The target is the VirK protein from Erwinia: MIRKTLLSALLAGACSYSVTALAALPTPLNDYQAVKSALSIGKPVTMVTTFDRCEGQRDGKPRSLKMIGGLQIASFLIPDDKYIVFSDYHQRLSDKEGAPQVEFTRYKIMPDNHLLIETKRYPTTASFPGEQQEKVFSPVSWNCKIGSGAQFFTAP

The starting binder is an antibody Fv: VH: EVHLQQSGPELVKPGASVKMSCKTSGYTFTDPIVHWMKQSHGKSLEWIGGIDLNNGSTTYNQKFKVRATLTVGRSSSTAYMDLRSLTSEDSAVYYCVRLKNMNTWGLDVWGAGTTVTVSS VL: DIVLTQSPGSLTVSLGQRATISCRASESVRLFSFNALHWYQQKPGQSPKLLIYRASNLEFGIPARFNGSGSGTDFALTINPVEADDVATYFCQQSSEFPLTFGGGTKLEIK

Predicted structure:
């Protein structure tokens, strides 16, 4: 293996200054194939979503949101090599709200490098997530581009 | 006004290649992807592939992957499609298409098309 | 690949009447809570023009006499009342998965 520029100092043997932490930086995954390949061989993949760089809607009307979300993809499916799907669940509480809410978020990474997101919110009238009889709000959906509103990383 | 300007018609012999262009003007698009569609006379449309104008990343329909090459002109906001080894079945109108607003999910900005005629 | 089957292949109606065009998908085109199925109008020598997006949403500038309906695998475009300007070929198209696919088209003619 040809040594890297930083590794040349290591072969000199008396390298008293630190090797930089460049190897500790996460590796960006810049398109669908990169994300699929990393997941398919068991590498950890973290998704960072910057929602104000995505296009959102509710009931056909535009929606914007100044928020950054993060998710390590723990469970995923790639049905028939079509796309990558995964989901998230969490319970929300409000300072002034009398009842907590449950949020389900579904994610789909498409071969054309779009990340599709849909969030559904329900009252917590049951102990477990799932299909409930009533929704608190109409679903909100987002369309994000890999490399802009949707960023993916794996370990060095 | 959003506009996709496609190159003019091509008349070629079987076995030749053609390269056609699609230049974006008018609006700043939120979706950098240019999609390419084929329409044979009197027939429906087929999706060939898409290319990201910002970084050149491509996605192909497997049916066309061997004979089609999508590229970008880095500074000109222009997408190109090179079709190789043409036969009479490649005689068609070829459209470029973009999304002005990703929330519609429908293909809302179409070029006028480039007609390719492969001599019989 | 998702196959979209349109019927009828051609349709002749009188001015002022209702025209209904169906589109059936080989698999659900549902994308989360909405249907990723769209309708286009194409007049001879012209590019396709988006009419309806996500099954039932009217594109800006399209007359209200165009209406989309359906869910899952079964969809319809209704034109009521039909006007002379509606003579065209109509296509459905899905964007729920790749490759993107189109229906075979329905030609609308006036008696």

Binder residues are marked HC (heavy chain) or LC (light chain), and unmarked residues belong to VirK. Numbering is sequential along each chain and follows no antibody scheme. All structures and binding effects here are computed, not observed.

The site is mostly strands, with loops at its edges. The heavy chain meets a polar patch around E55, N143 and K145. The light chain covers the hydrophobic M110 and L116, along with charged neighbours such as R106, K108 and E118. Each round makes one change to the current lead, initially the starting Fv.

The first round tries HC N103T in CDR-H3. The asparagine lies against E55 and Q57, with hydrogen bonds from its backbone to E55 and from its side chain to the G56 backbone. Predicted binding is about the same, so the current lead stays. Threonine keeps the packing but loses both bonds, perhaps offset by a new one from the HC M102 backbone to N143.

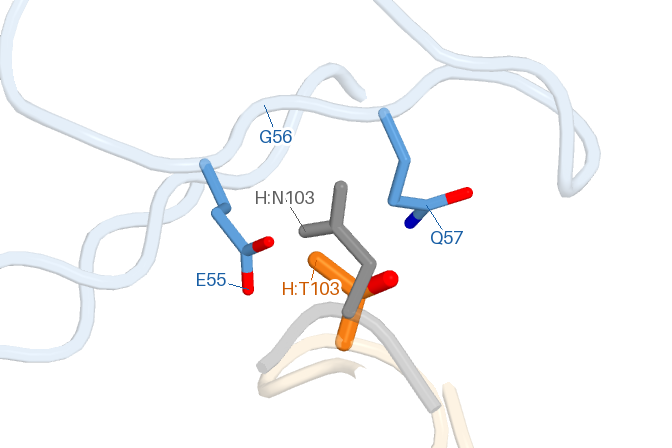
HC N103T, with the old side chain gray, the new one orange, and target residues E55, G56 and Q57 blue. Dashes in these pictures mark polar contacts in a single prediction; the text follows the consensus of the predictions, so the two can differ.

Next comes LC S33T in CDR-L1, where serine hydrogen-bonds to E118 and K120. The variant is predicted to bind more weakly and is set aside. Threonine rests against E118 without those bonds, suggesting that its extra methyl group disturbs the geometry they need.

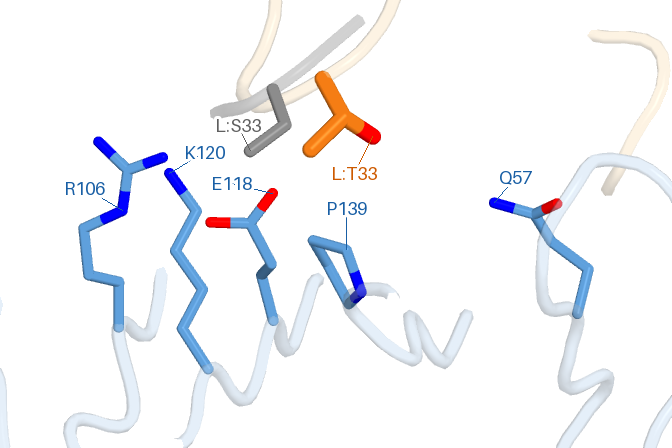
LC S33T among Q57, R106, E118, K120 and P139.

HC M102Q replaces a CDR-H3 methionine that touches E55 and N143 and bonds to E55 through its backbone. This change is expected to hurt and is dropped. Glutamine forms hydrogen bonds with N143, but the bond to E55 disappears. The new bonds may not repay that loss plus the cost of stripping water from an amide.

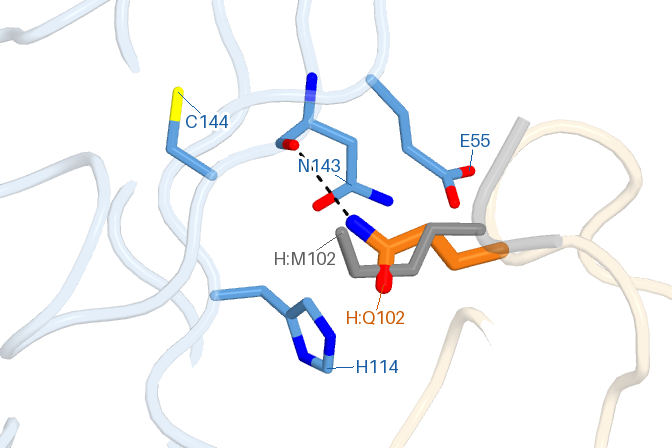
HC M102Q beside E55, H114, N143 and C144.

In CDR-L1, LC L31P alters a leucine that sits against K108 and L116. Binding is predicted to hold level, and leucine stays. Proline gives up that packing while its backbone gains a hydrogen bond to K108, plausibly an even trade.

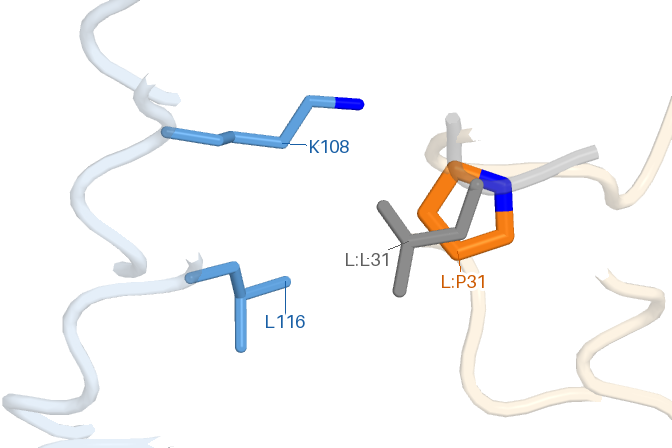
LC L31P with K108 and L116.

LC L31M revisits the same leucine and its contacts with K108 and L116. The variant is predicted to bind more tightly and becomes the current lead. Methionine leaves K108, keeps L116 and reaches M110. Nearby, HC W105 now touches M110, and LC F34 touches L116. The longer, flexible side chain probably fits this hydrophobic patch better than leucine or proline does.

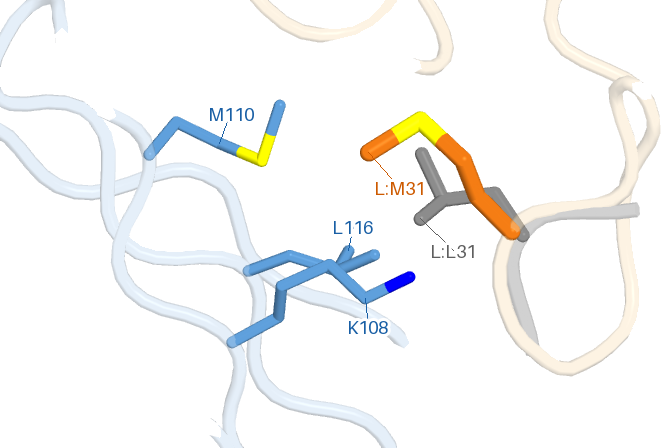
LC L31M with K108, M110 and L116.

LC S95P changes a CDR-L3 serine that only grazes M110. It is predicted to diminish binding and is not kept. Proline makes no lasting contact with VirK, and the HC N103 backbone bond to E55 and the HC W105 contact with M110 are among those lost. Proline restricts the backbone, so it may shift neighbouring loops.

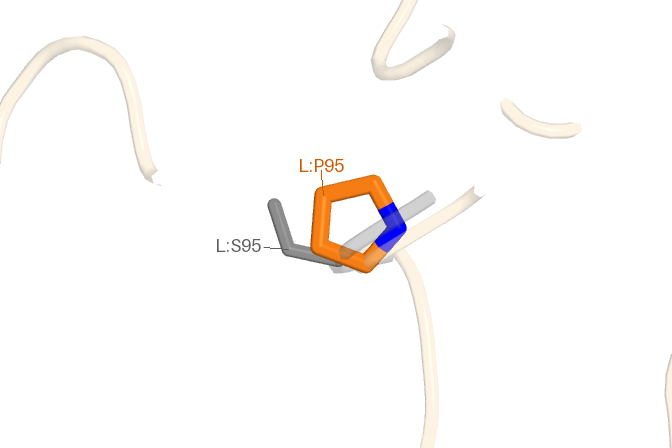
LC S95P, with no target residue near enough to draw.

The following round tests LC F32N in CDR-L1, where phenylalanine lies across R106, Y107, K108, L116 and E118. Predicted binding is far weaker, and the current lead stands. The variant cannot be placed reliably on VirK, so its contacts are unknown. A small amide presumably cannot cover the surface that the ring does.

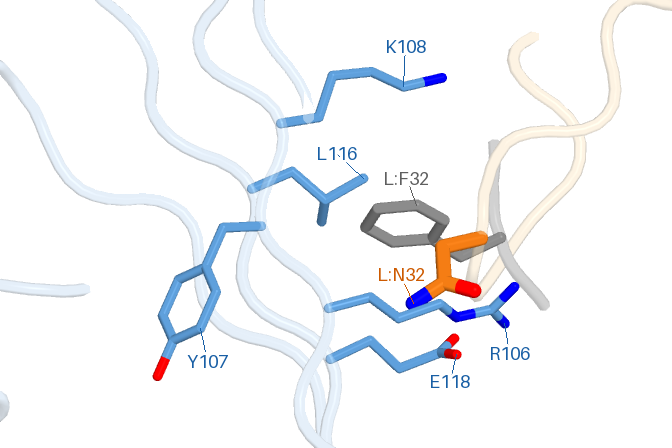
LC F32N overlaid on the earlier design's pose, with R106, Y107, K108, L116 and E118.

HC S57I falls in CDR-H2, where the current lead's serine hydrogen-bonds to VirK's D31. The change is expected neither to help nor to hurt, and serine is retained. Isoleucine leans on that aspartate instead of bonding to it, while HC I33 picks up D112. The serine's bond appears replaceable.

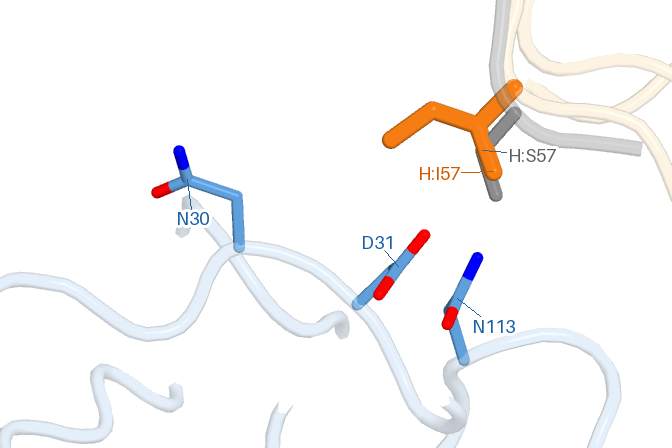
HC S57I near VirK's N30, D31 and N113.

In CDR-L2, LC R54H swaps an arginine that both touches and hydrogen-bonds to Q57. This variant is predicted to bind more weakly, so arginine remains. Histidine has no consistent target contact, probably because it is too short to reach Q57, and LC F34 loses touch with L116.

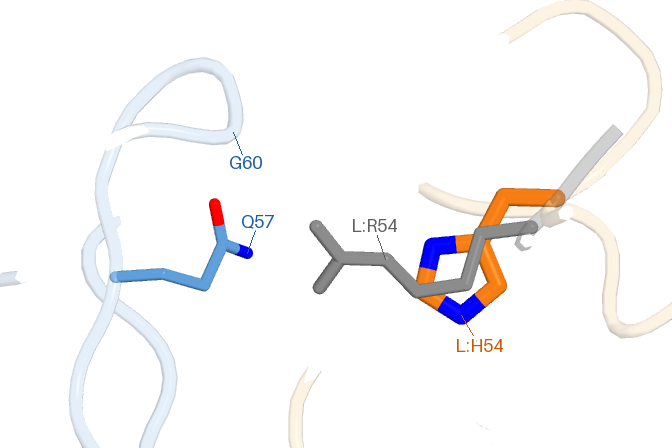
LC R54H with Q57 and G60.

LC F32L returns to the ring that spans R106, Y107, K108, L116 and E118. The change is predicted to diminish binding sharply and is discarded. Leucine contacts only R106 and E118, gaining a backbone bond to the latter, and LC S33 loses its bond to K120. Hydrophobicity alone seems insufficient without the ring's broad, flat face.

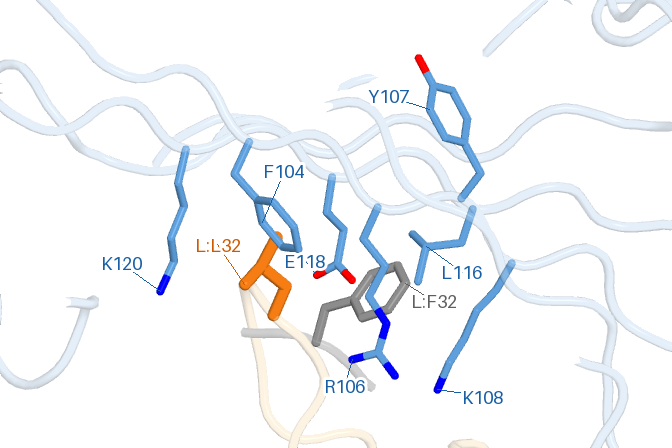
LC F32L amid F104, R106, Y107, K108, L116, E118 and K120.

LC F32R puts arginine in place of the same ring, next to both E118 and the basic R106 and K108. It is expected to hurt greatly, and phenylalanine stays. No dependable model of the complex emerges, though lost ring packing and repulsion between positive charges are plausible causes.

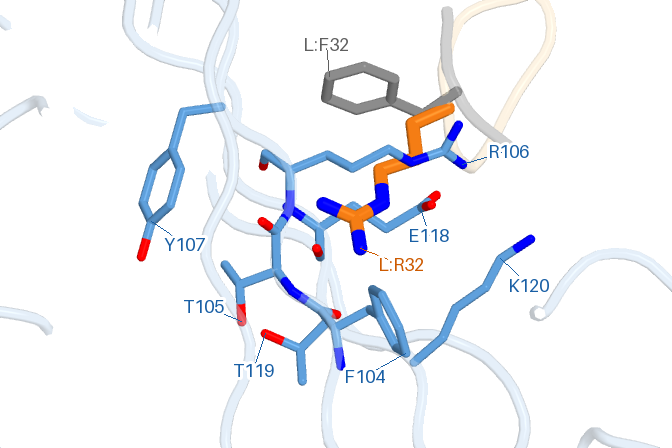
LC F32R superimposed on the earlier design's pose, near R106, Y107, E118 and K120.

In CDR-L3, LC F98R replaces a phenylalanine resting on M110, P111 and D112. The variant is predicted to bind far more weakly and is rejected. Its placement on VirK is too uncertain to read contacts from. Any attraction to D112 probably fails to make up for the ring's fit against methionine and proline.

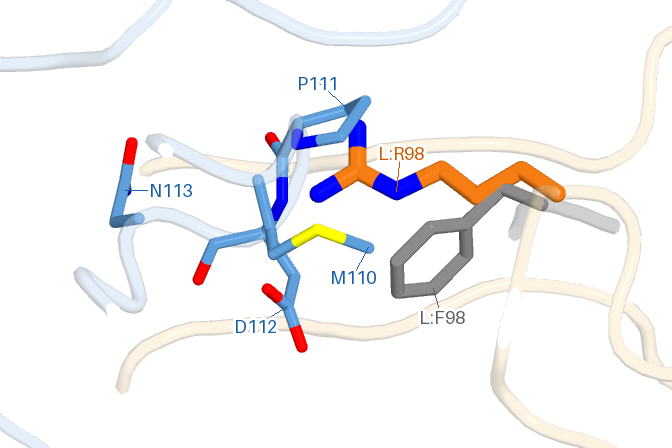
LC F98R laid over the earlier design's pose, with M110, P111, D112 and N113.

HC W105R exchanges a CDR-H3 tryptophan that contacts M110, H114, L116 and N143. The change is predicted to boost binding and joins the current lead. Arginine gives up that packing and hydrogen-bonds to N143. Elsewhere, HC D31 gains a salt bridge to K145 and packing against H114, but nears the like-charged E55, while HC T30 and HC T59 lose hydrogen bonds. The heavy chain may settle better on the polar patch, although these mixed shifts do not fully explain the gain.

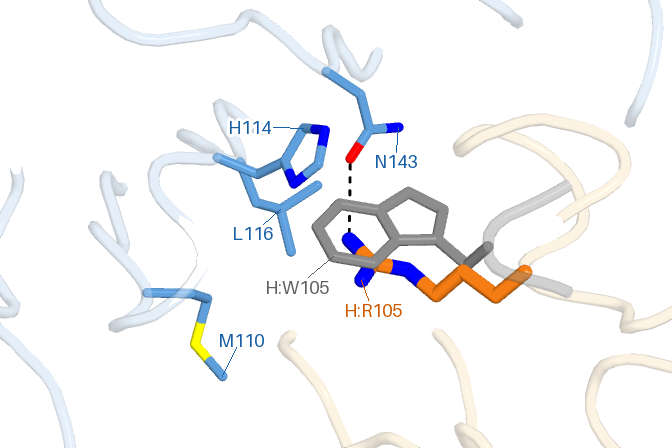
HC W105R beside M110, H114, L116 and N143.

LC F32Y adds a hydroxyl to the ring lying over R106, Y107, K108, L116 and E118. This variant is predicted to bind more weakly than the current lead and is not adopted. Tyrosine keeps all those contacts and adds a hydrogen bond to the Y107 backbone, so the contacts offer no clear explanation. Burying the hydroxyl may cost more than the bond returns.

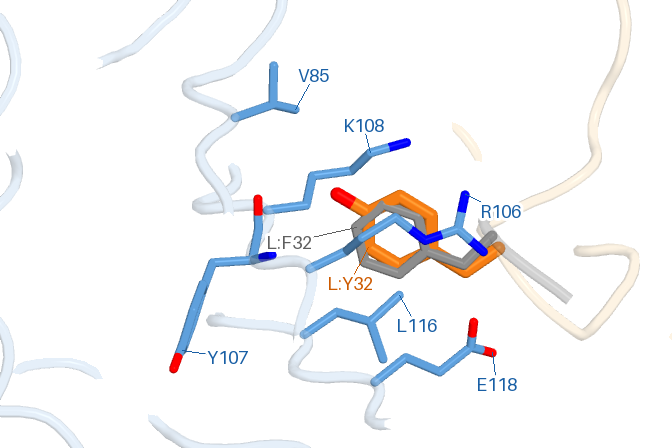
LC F32Y among V85, R106, Y107, K108, L116 and E118.

The best design overall carries LC L31M/HC W105R and is predicted to bind far more tightly than the starting Fv, with a confidently modelled interface: VH: EVHLQQSGPELVKPGASVKMSCKTSGYTFTDPIVHWMKQSHGKSLEWIGGIDLNNGSTTYNQKFKVRATLTVGRSSSTAYMDLRSLTSEDSAVYYCVRLKNMNTRGLDVWGAGTTVTVSS VL: DIVLTQSPGSLTVSLGQRATISCRASESVRMFSFNALHWYQQKPGQSPKLLIYRASNLEFGIPARFNGSGSGTDFALTINPVEADDVATYFCQQSSEFPLTFGGGTKLEIK

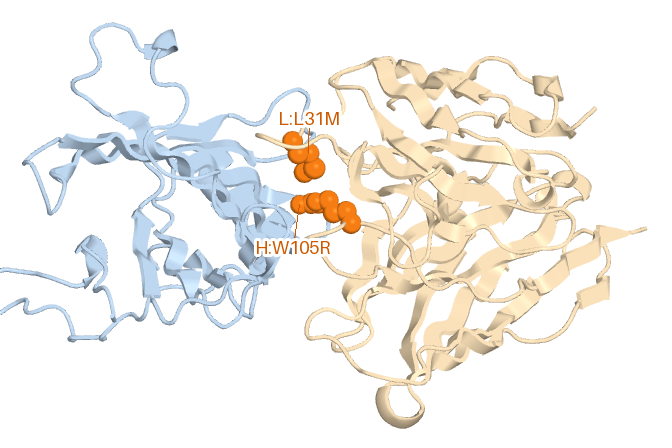
The whole final complex, with VirK pale blue, the binder pale orange, and the LC L31M/HC W105R side chains as orange spheres.

For this face of VirK, the predictions favor a hydrophobic light-chain core flanked by well-placed polar groups. Phenylalanine at LC 32, across R106 to K108, L116 and E118, fares better than every replacement tried, even tyrosine. Phenylalanine at LC 98 covers M110 and P111, and methionine at LC 31 bridges M110 and L116. Around them, the models prefer serine at LC 33 for E118 and K120, the reach of arginine at LC 54, and methionine at HC 102 with arginine at HC 105 near N143. HC 57 and HC 103 each tolerate the one alternative tried. The predictions argue against removing either phenylalanine ring, putting proline at LC 95, or assuming that an extra hydrogen bond must help.